# A nanobody against a TonB-like domain

A tyrosine is the lone aromatic residue in the patch of strands and helix considered here. It belongs to the target, a TonB C-terminal domain-containing protein from *Acinetobacter tandoii*. All structures and outcomes below were computed by a predictive model, and real binding may differ.

Target: MNFFGMIPLTFVFLPFLCTTSVWALKVEQPYTTGLQWKQIPKIDVNNVELGCQDRTINTYIEANEYGEITAVTILKSSGIIDLDKKIISSIKNTSFYPYATSNIYHPIRVTQKFELKLEDSFFMRFFKINPCA

Starting nanobody: QVQLVESGGGLAQAGGSLRLSCAASGRTSSLKVMAWFRQPPGKEREFVAAGLLNAPLIYYADSVKGRFTISRDNAKNTVYLQMNSLKPEDTAVYYCAANRGYYIDVEELYDYWGQGTQVTVSS

Here is the predicted structure of the unmutated complex.
Amino acid sequence: MNFFGMIPLTFVFLPFLCTTSVWALKVEQPYTTGLQWKQIPKIDVNNVELGCQDRTINTYIEANEYGEITAVTILKSSGIIDLDKKIISSIKNTSFYPYATSNIYHPIRVTQKFELKLEDSFFMRFFKINPCA
Amino acid sequence: QVQLVESGGGLAQAGGSLRLSCAASGRTSSLKVMAWFRQPPGKEREFVAAGLLNAPLIYYADSVKGRFTISRDNAKNTVYLQMNSLKPEDTAVYYCAANRGYYIDVEELYDYWGQGTQVTVSS
């Protein structure tokens, strides 16, 4: 009864809350629908690395006509320089698909906001393993 | 080895305009960013606006967007700040700053600073 009524049903009906305890980078879509990440940047951070605060970083990304990233400028820091460096590294480990209009490939210049959220999953609260609580 | 010199500060009335200039001299070839910061009376210094020297990027603090315009003269390594629709809250010492990295709003990473120029906006 309680096994299905409390934990399994909550776990089954709220999979996004229970099974998604790993935080996710929120990456805003680039300014055109024809511009896409070849691989979305993966940033593995924990709540301590976030300084127990949700963080936002604004970047300016330059890539060549092949979609290869050539420069990353930090427009607005996350507030933690080591986190900024980790984000820059993650961006530089990926690329865009080449971007073309009228069969001409172009260099890419885009602003990109990254939002990093504290992890506060049901699992972490239940086992009291959130060092920020 | 880099010197930054601000000019153009002074007194303005609310709604008025001022134009600040910042000339960079010395070994400027390594500079990537030039920026404006300001320190209001009794407050910490804060970012205002910046531009990349080798790309068309310009970035503004939210508090000045639409009122202030940064521009540059590439031949002179000079950056300008056109301040329109001035408010009493814009009263501050305005500093020009430059860095050799690709950082906009991290004050600690700016290598070179000017002496500052006072801007006073009366109500």
């Amino acid at each position: 009864m309680n096994f299905f009524g409390m934990i399994p049903l909550t776990f089954v009906f709220l999979p996004f809350l229970c099974t998604t305890s790993v935080w996710a980078l929120k990456v805003e879509q680039p300014y055109t629908t024809g511009l896409q990440w070849k691989q979305i940047p993966k940033i593995d951070v924990n709540n301590v690395e976030l300084g127990c605060q949700d963080r936002t970083i604004n970047t300016y990304i330059e890539a060549n006509e092949y979609g290869e990233i050539t420069a990353v400028t930090i427009l607005k820091s996350s507030g933690i320089i080591d986190l900024d460096k980790k984000i820059i590294s993650s961006i530089k480990n990926t690329s865009f698909y080449p971007y073309a209009t009228s069969n001409i490939y172009h260099p890419i210049r885009v602003t990109q906001k990254f939002e990093l959220k504290l992890e506060d999953s049901f699992f972490m609260r239940f086992f009291k393993i959130n060092p920020c609580a | 080895q880099v010197q930054l010199v601000e000019s153009g500060g002074g007194l303005a009335q609310a709604g008025g305009s001022l134009r600040l200039s910042c000339a960079a001299s010395g070994r400027t070839s390594s500079l990537k960013v030039m920026a404006w910061f300001r320190q209001p009376p009794g407050k910490e210094r804060e970012f205002v606006a910046a531009g990349l020297l080798n790309a068309p990027l310009i970035y503004y603090a939210d508090s000045v967007k639409g009122r202030f315009t940064i521009s540059r003269d590439n031949a002179k390594n000079t950056v300008y700040l056109q301040m329109n629709s001035l408010k009493p809250e814009d009263t501050a010492v305005y500093y020009c700053a430059a860095n050799r990295g690709y950082y906009i709003d991290v004050e600690e990473l700016y290598d070179y600073w000017g002496q500052g120029t006072q801007v006073t906006v009366s109500s």

Numbering is sequential along each chain and follows no antibody scheme. Every mutation was made in the nanobody, and each trial was compared with the parent, the best design up to then.

## CDR2 and CDR3 at the target surface

The first trial introduced L57F/I104M, in CDR2 and CDR3 respectively, into a starting design with no reliable pose. Predicted binding was far stronger, and this became the parent. F57 lay against target Y60, L75 and T111, while M104 touched target T73 and L75 and formed a backbone hydrogen bond with I74. Both probably helped bury the nonpolar L75, though their contributions could not be separated.

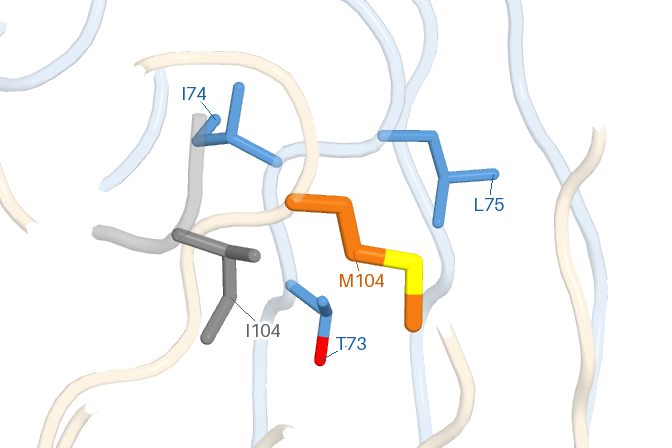
I104M beside target T73, I74 and L75, with the old side chain gray, the new one orange and target residues blue. Here and below, any dashes link polar atoms that lie close in one sampled model; the text counts only contacts that most of the models share.

F57L/Y103G reversed the phenylalanine substitution and removed a tyrosine resting on target I74 and I88. The variant came out far behind in the prediction, with no dependable pose. Both mutations removed aromatic surface, and glycine may also have loosened CDR3.

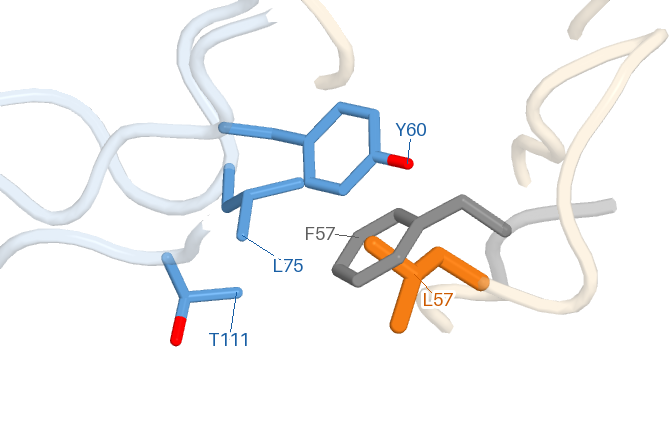
F57L with target Y60, L75 and T111.

Y103W/E107R enlarged that same tyrosine and reversed the charge of a CDR3 residue with no stable contact. Predicted binding was about unchanged, and the parent stayed. W103 kept target I74 and I88 and reached the helical D84 and K85, while R107 found no partner. Extra contact did not itself bring a gain.

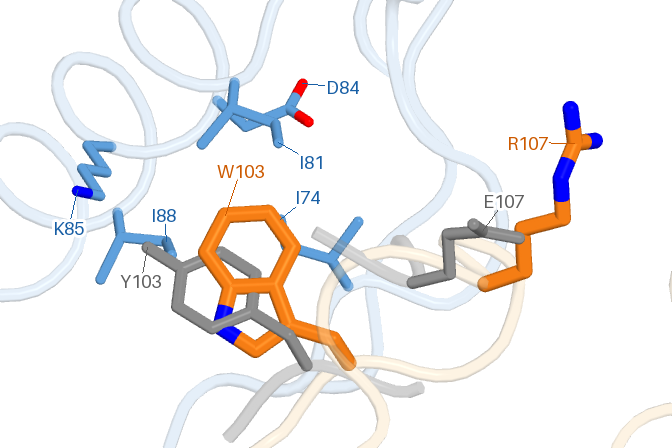
Y103W/E107R with target I74, I81, D84, K85 and I88.

Y102V/D105Q/L109I altered three CDR3 contacts. Y102 had touched target T73 and paired with the I74 backbone, D105 had touched K76 and hydrogen-bonded to the backbones of L75 and S77, and L109 had met I81. Predicted binding was much weaker, and the model could not place the nanobody reliably. Disturbed backbone pairing was a plausible cause, but no single mutation could be blamed.

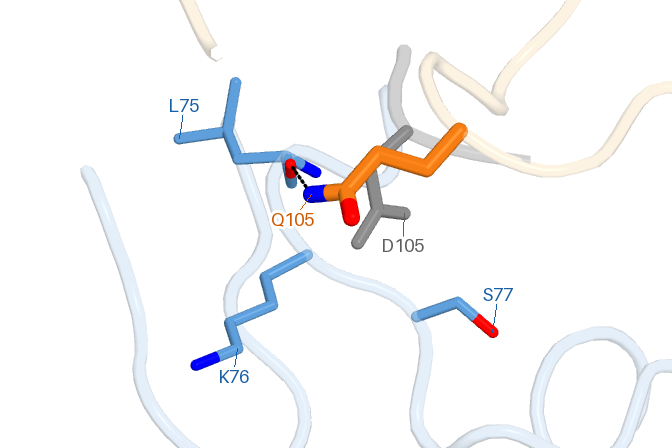
D105Q with target L75, K76 and S77.

L52R/F57P replaced two CDR2 residues that touched target Y60, with F57 also covering L75 and T111. It finished level with the parent in the prediction and was not kept. R52 formed a salt bridge with target E62 and a hydrogen bond to T73, while P57 retained only Y60, and binder D105 lost its backbone bond to target L75. New polar contacts may have offset these losses.

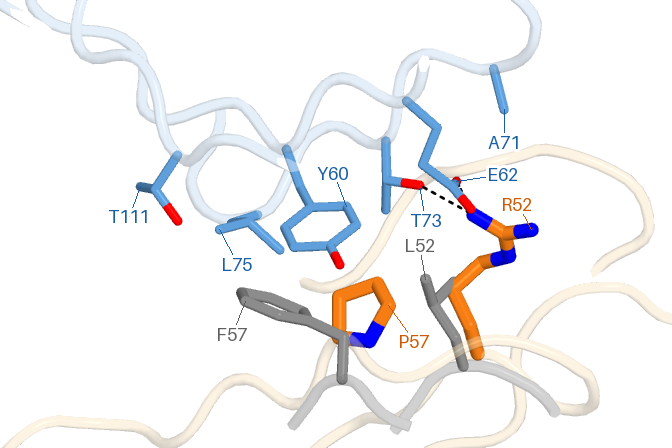
L52R/F57P with target Y60, E62, T73, L75 and T111.

## CDR3 along the strand and helix

Y102L/Y103W/E107R combined the earlier pair of mutations with a leucine in place of the tyrosine on target T73. This came out ahead in the prediction and became the parent. L102 kept the backbone bond to target I74 and touched V72 as well as T73, and W103 now also reached I81. Since the pair alone had been neutral, Y102L made the difference in this background, perhaps by fitting the strand more closely.

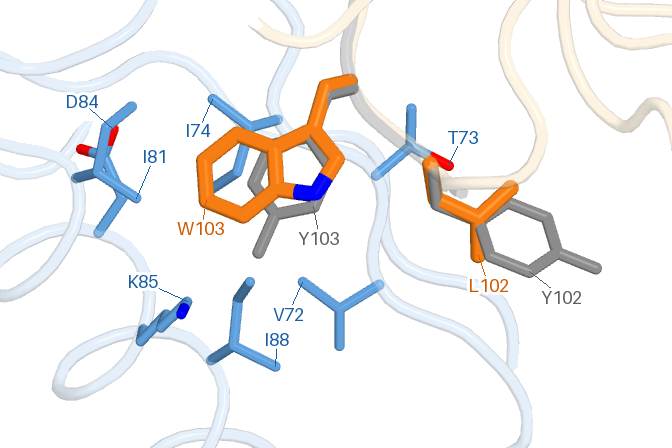
Y102L and Y103W with target V72, T73, I74, I81, D84, K85 and I88.

L102V/V106F shortened that leucine and enlarged a valine lying on target I81. Predicted binding fell sharply. V102 kept its backbone bond but lost target V72 and T73, although F106 added S77 and G79 and binder W103 gained a hydrogen bond to target D84. Valine was probably too short, and the bulk of F106 may also have interfered.

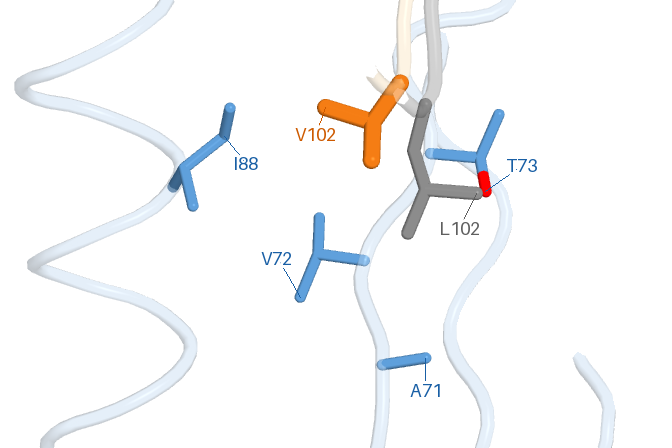
L102V with target A71, V72, T73 and I88.

## The surface around target L75

F57K/Y59E put charges at two CDR2 positions touching target L75. F57 had also covered target Y60 and T111, and Y59 had hydrogen-bonded to N58. The prediction showed little change, so the parent stayed. In a shifted pose, K57 still touched target Y60 and L75, and E59 touched L75 without the hydrogen bond. Their methylene groups may have supplied enough nonpolar contact to stand in for the rings.

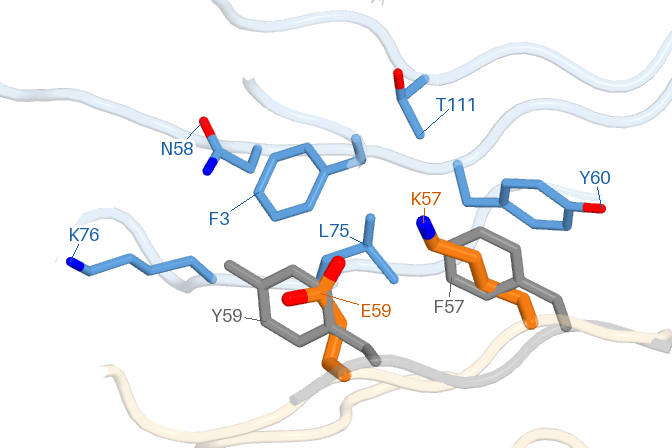
F57K/Y59E with target N58, Y60, L75, K76 and T111.

F57V/L102V/D105N shrank the residues on target Y60, L75 and T111 and on V72 and T73, and neutralized the aspartate lying along L75 to S77. It came out behind in the prediction. The pose moved, V57 held only target Y60, V102 again lost its packing, and N105 kept K76 and the S77 bond but lost L75. Thinner coverage of the strand was the likely cost.

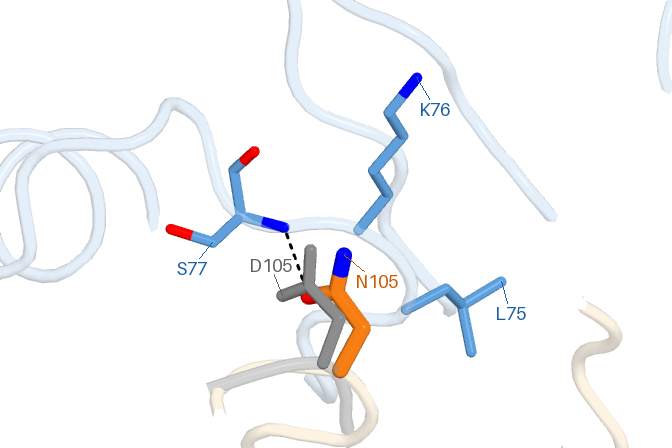
D105N with target L75, K76 and S77, the old binder laid onto the new pose.

Y59L/L109F replaced the tyrosine on target N58 and L75 and the leucine on I81. Predicted binding was far weaker. The nanobody shifted: L59 touched only target K76, F109 stayed on I81, and binder L102 and M104 both left target T73. Losing the tyrosine's hydrogen bond or crowding the helix could have displaced CDR3.

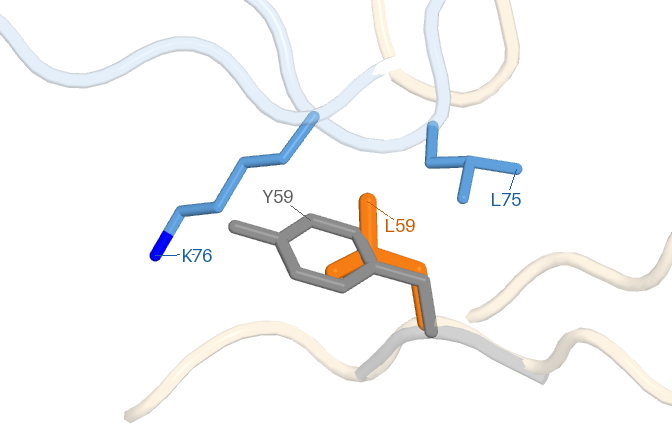
Y59L with target L75 and K76, the old binder laid onto the new pose.

## Loop positions bordering the interface

I58T/R100L/G101T changed one CDR2 and two CDR3 residues, none in lasting contact with the target. Predicted binding was stronger, and all three were carried forward. The new residues made no steady contacts either, but binder W103 gained a hydrogen bond to target D84 and binder D105 stopped touching target L75. That bond had also appeared in losing variants, so the contacts did not explain the gain. An effect on loop shape was possible.

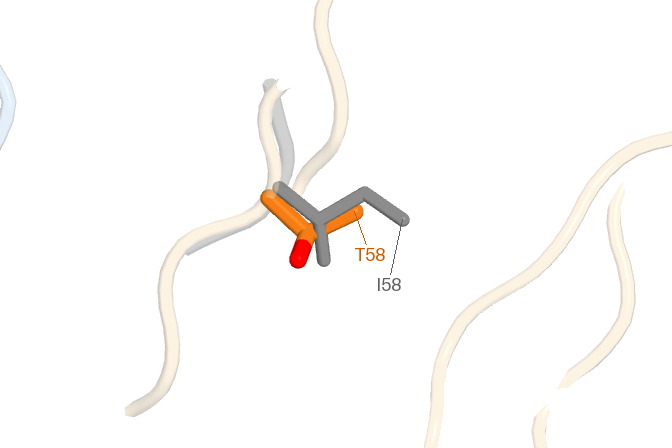
I58T, with no target residue close enough to draw.

S29G/L53V/N54R changed three more residues without stable contacts, in CDR1 and CDR2. The variant roughly tied in the prediction and was set aside. None of the three engaged the target, which probably explained the tolerance, although binder L102 slipped off target V72.

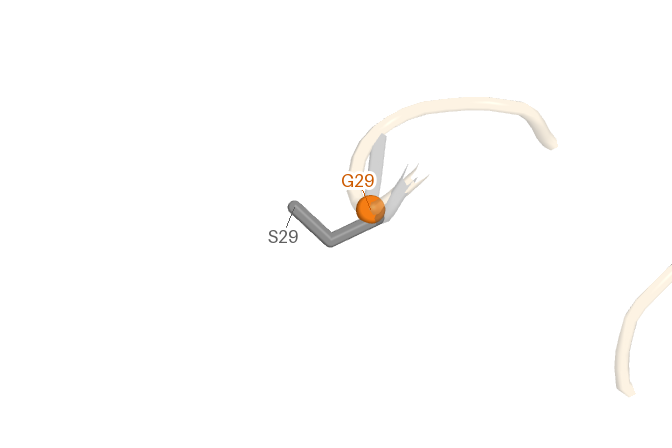
S29G, with no target residue close enough to draw.

## Contacts across the strands and helix

L52Y/Y59L exchanged the residue types of two CDR2 contacts. L52 had touched target Y60 and T73, and Y59 had engaged N58, L75 and K76. The result was far behind in the prediction, without a trustworthy pose. Both trials containing Y59L had now fared badly, suggesting that leucine suited this partly polar spot poorly, though it was never tested alone.

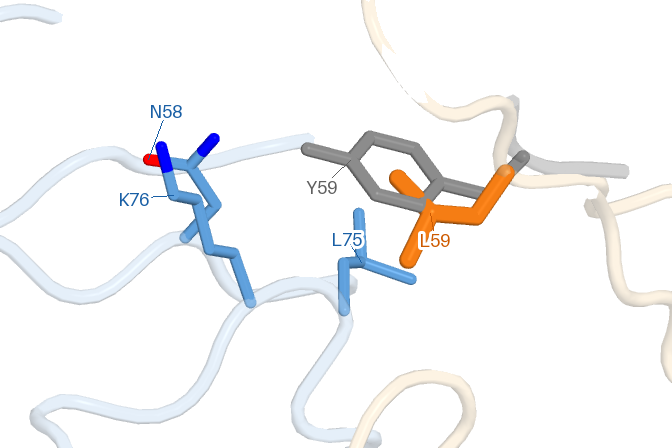
Y59L with target N58, L75 and K76, the variant laid onto the earlier design's pose.

W103K/D105E replaced the tryptophan spanning target I74 and the helix, and lengthened the aspartate at K76 and S77. Predicted binding was much weaker, and no reliable pose emerged. Lysine probably could not cover the isoleucines as a ring did, and glutamate may have overshot the S77 backbone.

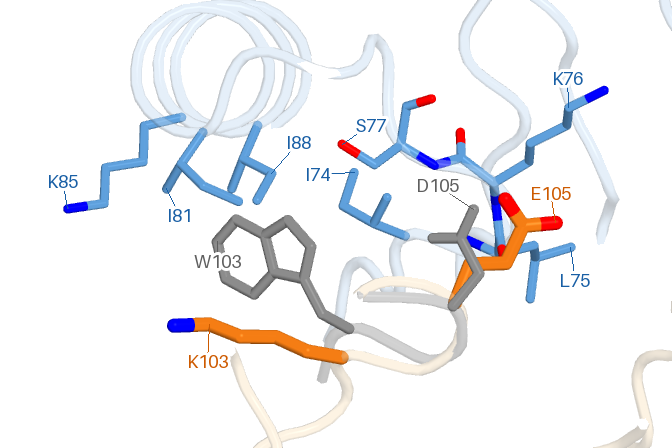
W103K/D105E with target I74, K76, S77, I81, K85 and I88, the variant laid onto the earlier design's pose.

L52F/L102F put rings in place of the leucines flanking target T73, which also touched Y60 and V72 respectively. This variant fell far behind in the prediction. Only the V72 contact was lost, too little to explain the drop. Two rings beside the same threonine may have been crowded.

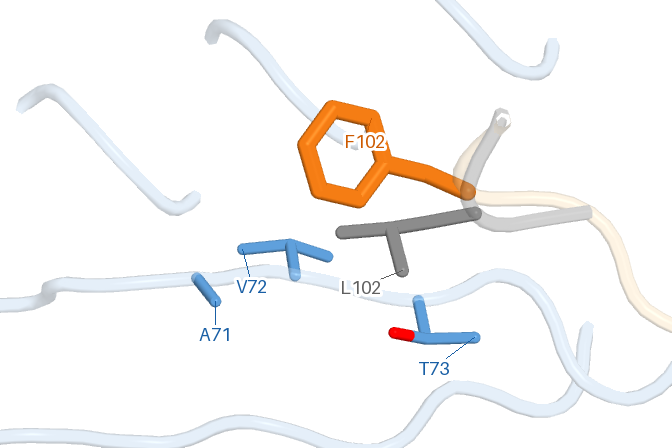
L102F with target A71, V72 and T73.

## The interface as a whole

The best design carried L57F/I58T/R100L/G101T/Y102L/Y103W/I104M/E107R, and its predicted binding was far stronger than at the start.

Final nanobody: QVQLVESGGGLAQAGGSLRLSCAASGRTSSLKVMAWFRQPPGKEREFVAAGLLNAPFTYYADSVKGRFTISRDNAKNTVYLQMNSLKPEDTAVYYCAANLTLWMDVRELYDYWGQGTQVTVSS

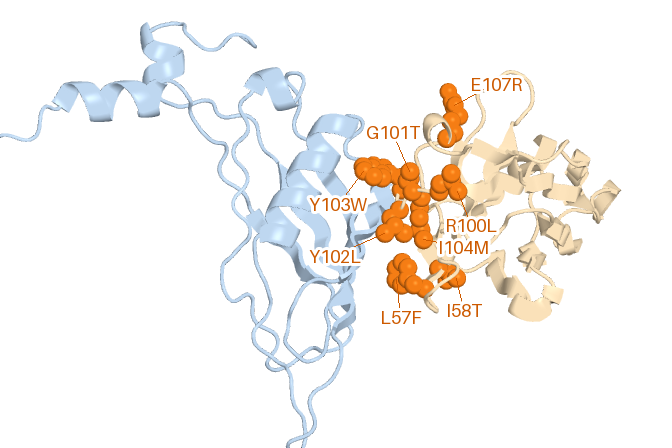
The final complex, with the target pale blue, the binder pale orange and side chains that differ from the start as orange spheres.

The predictions favor a CDR3 that pairs with the backbone of target I74 through binder positions 102 and 104. They favor leucine at 102 against target V72 and T73, an aromatic ring at 103 between I74 and the helix, methionine at 104 over T73 and L75, and aspartate at 105 beside K76 and S77. Binder V106 completes the contact with target I81.

In CDR2, the favored design covers target Y60 and L75 with L52, F57 and Y59, although some charged replacements were tolerated. The changes to avoid, all judged in combination with others, are valine or phenylalanine at 102, loss of the ring at 103, replacement of D105, rings at 52 and leucine at 59.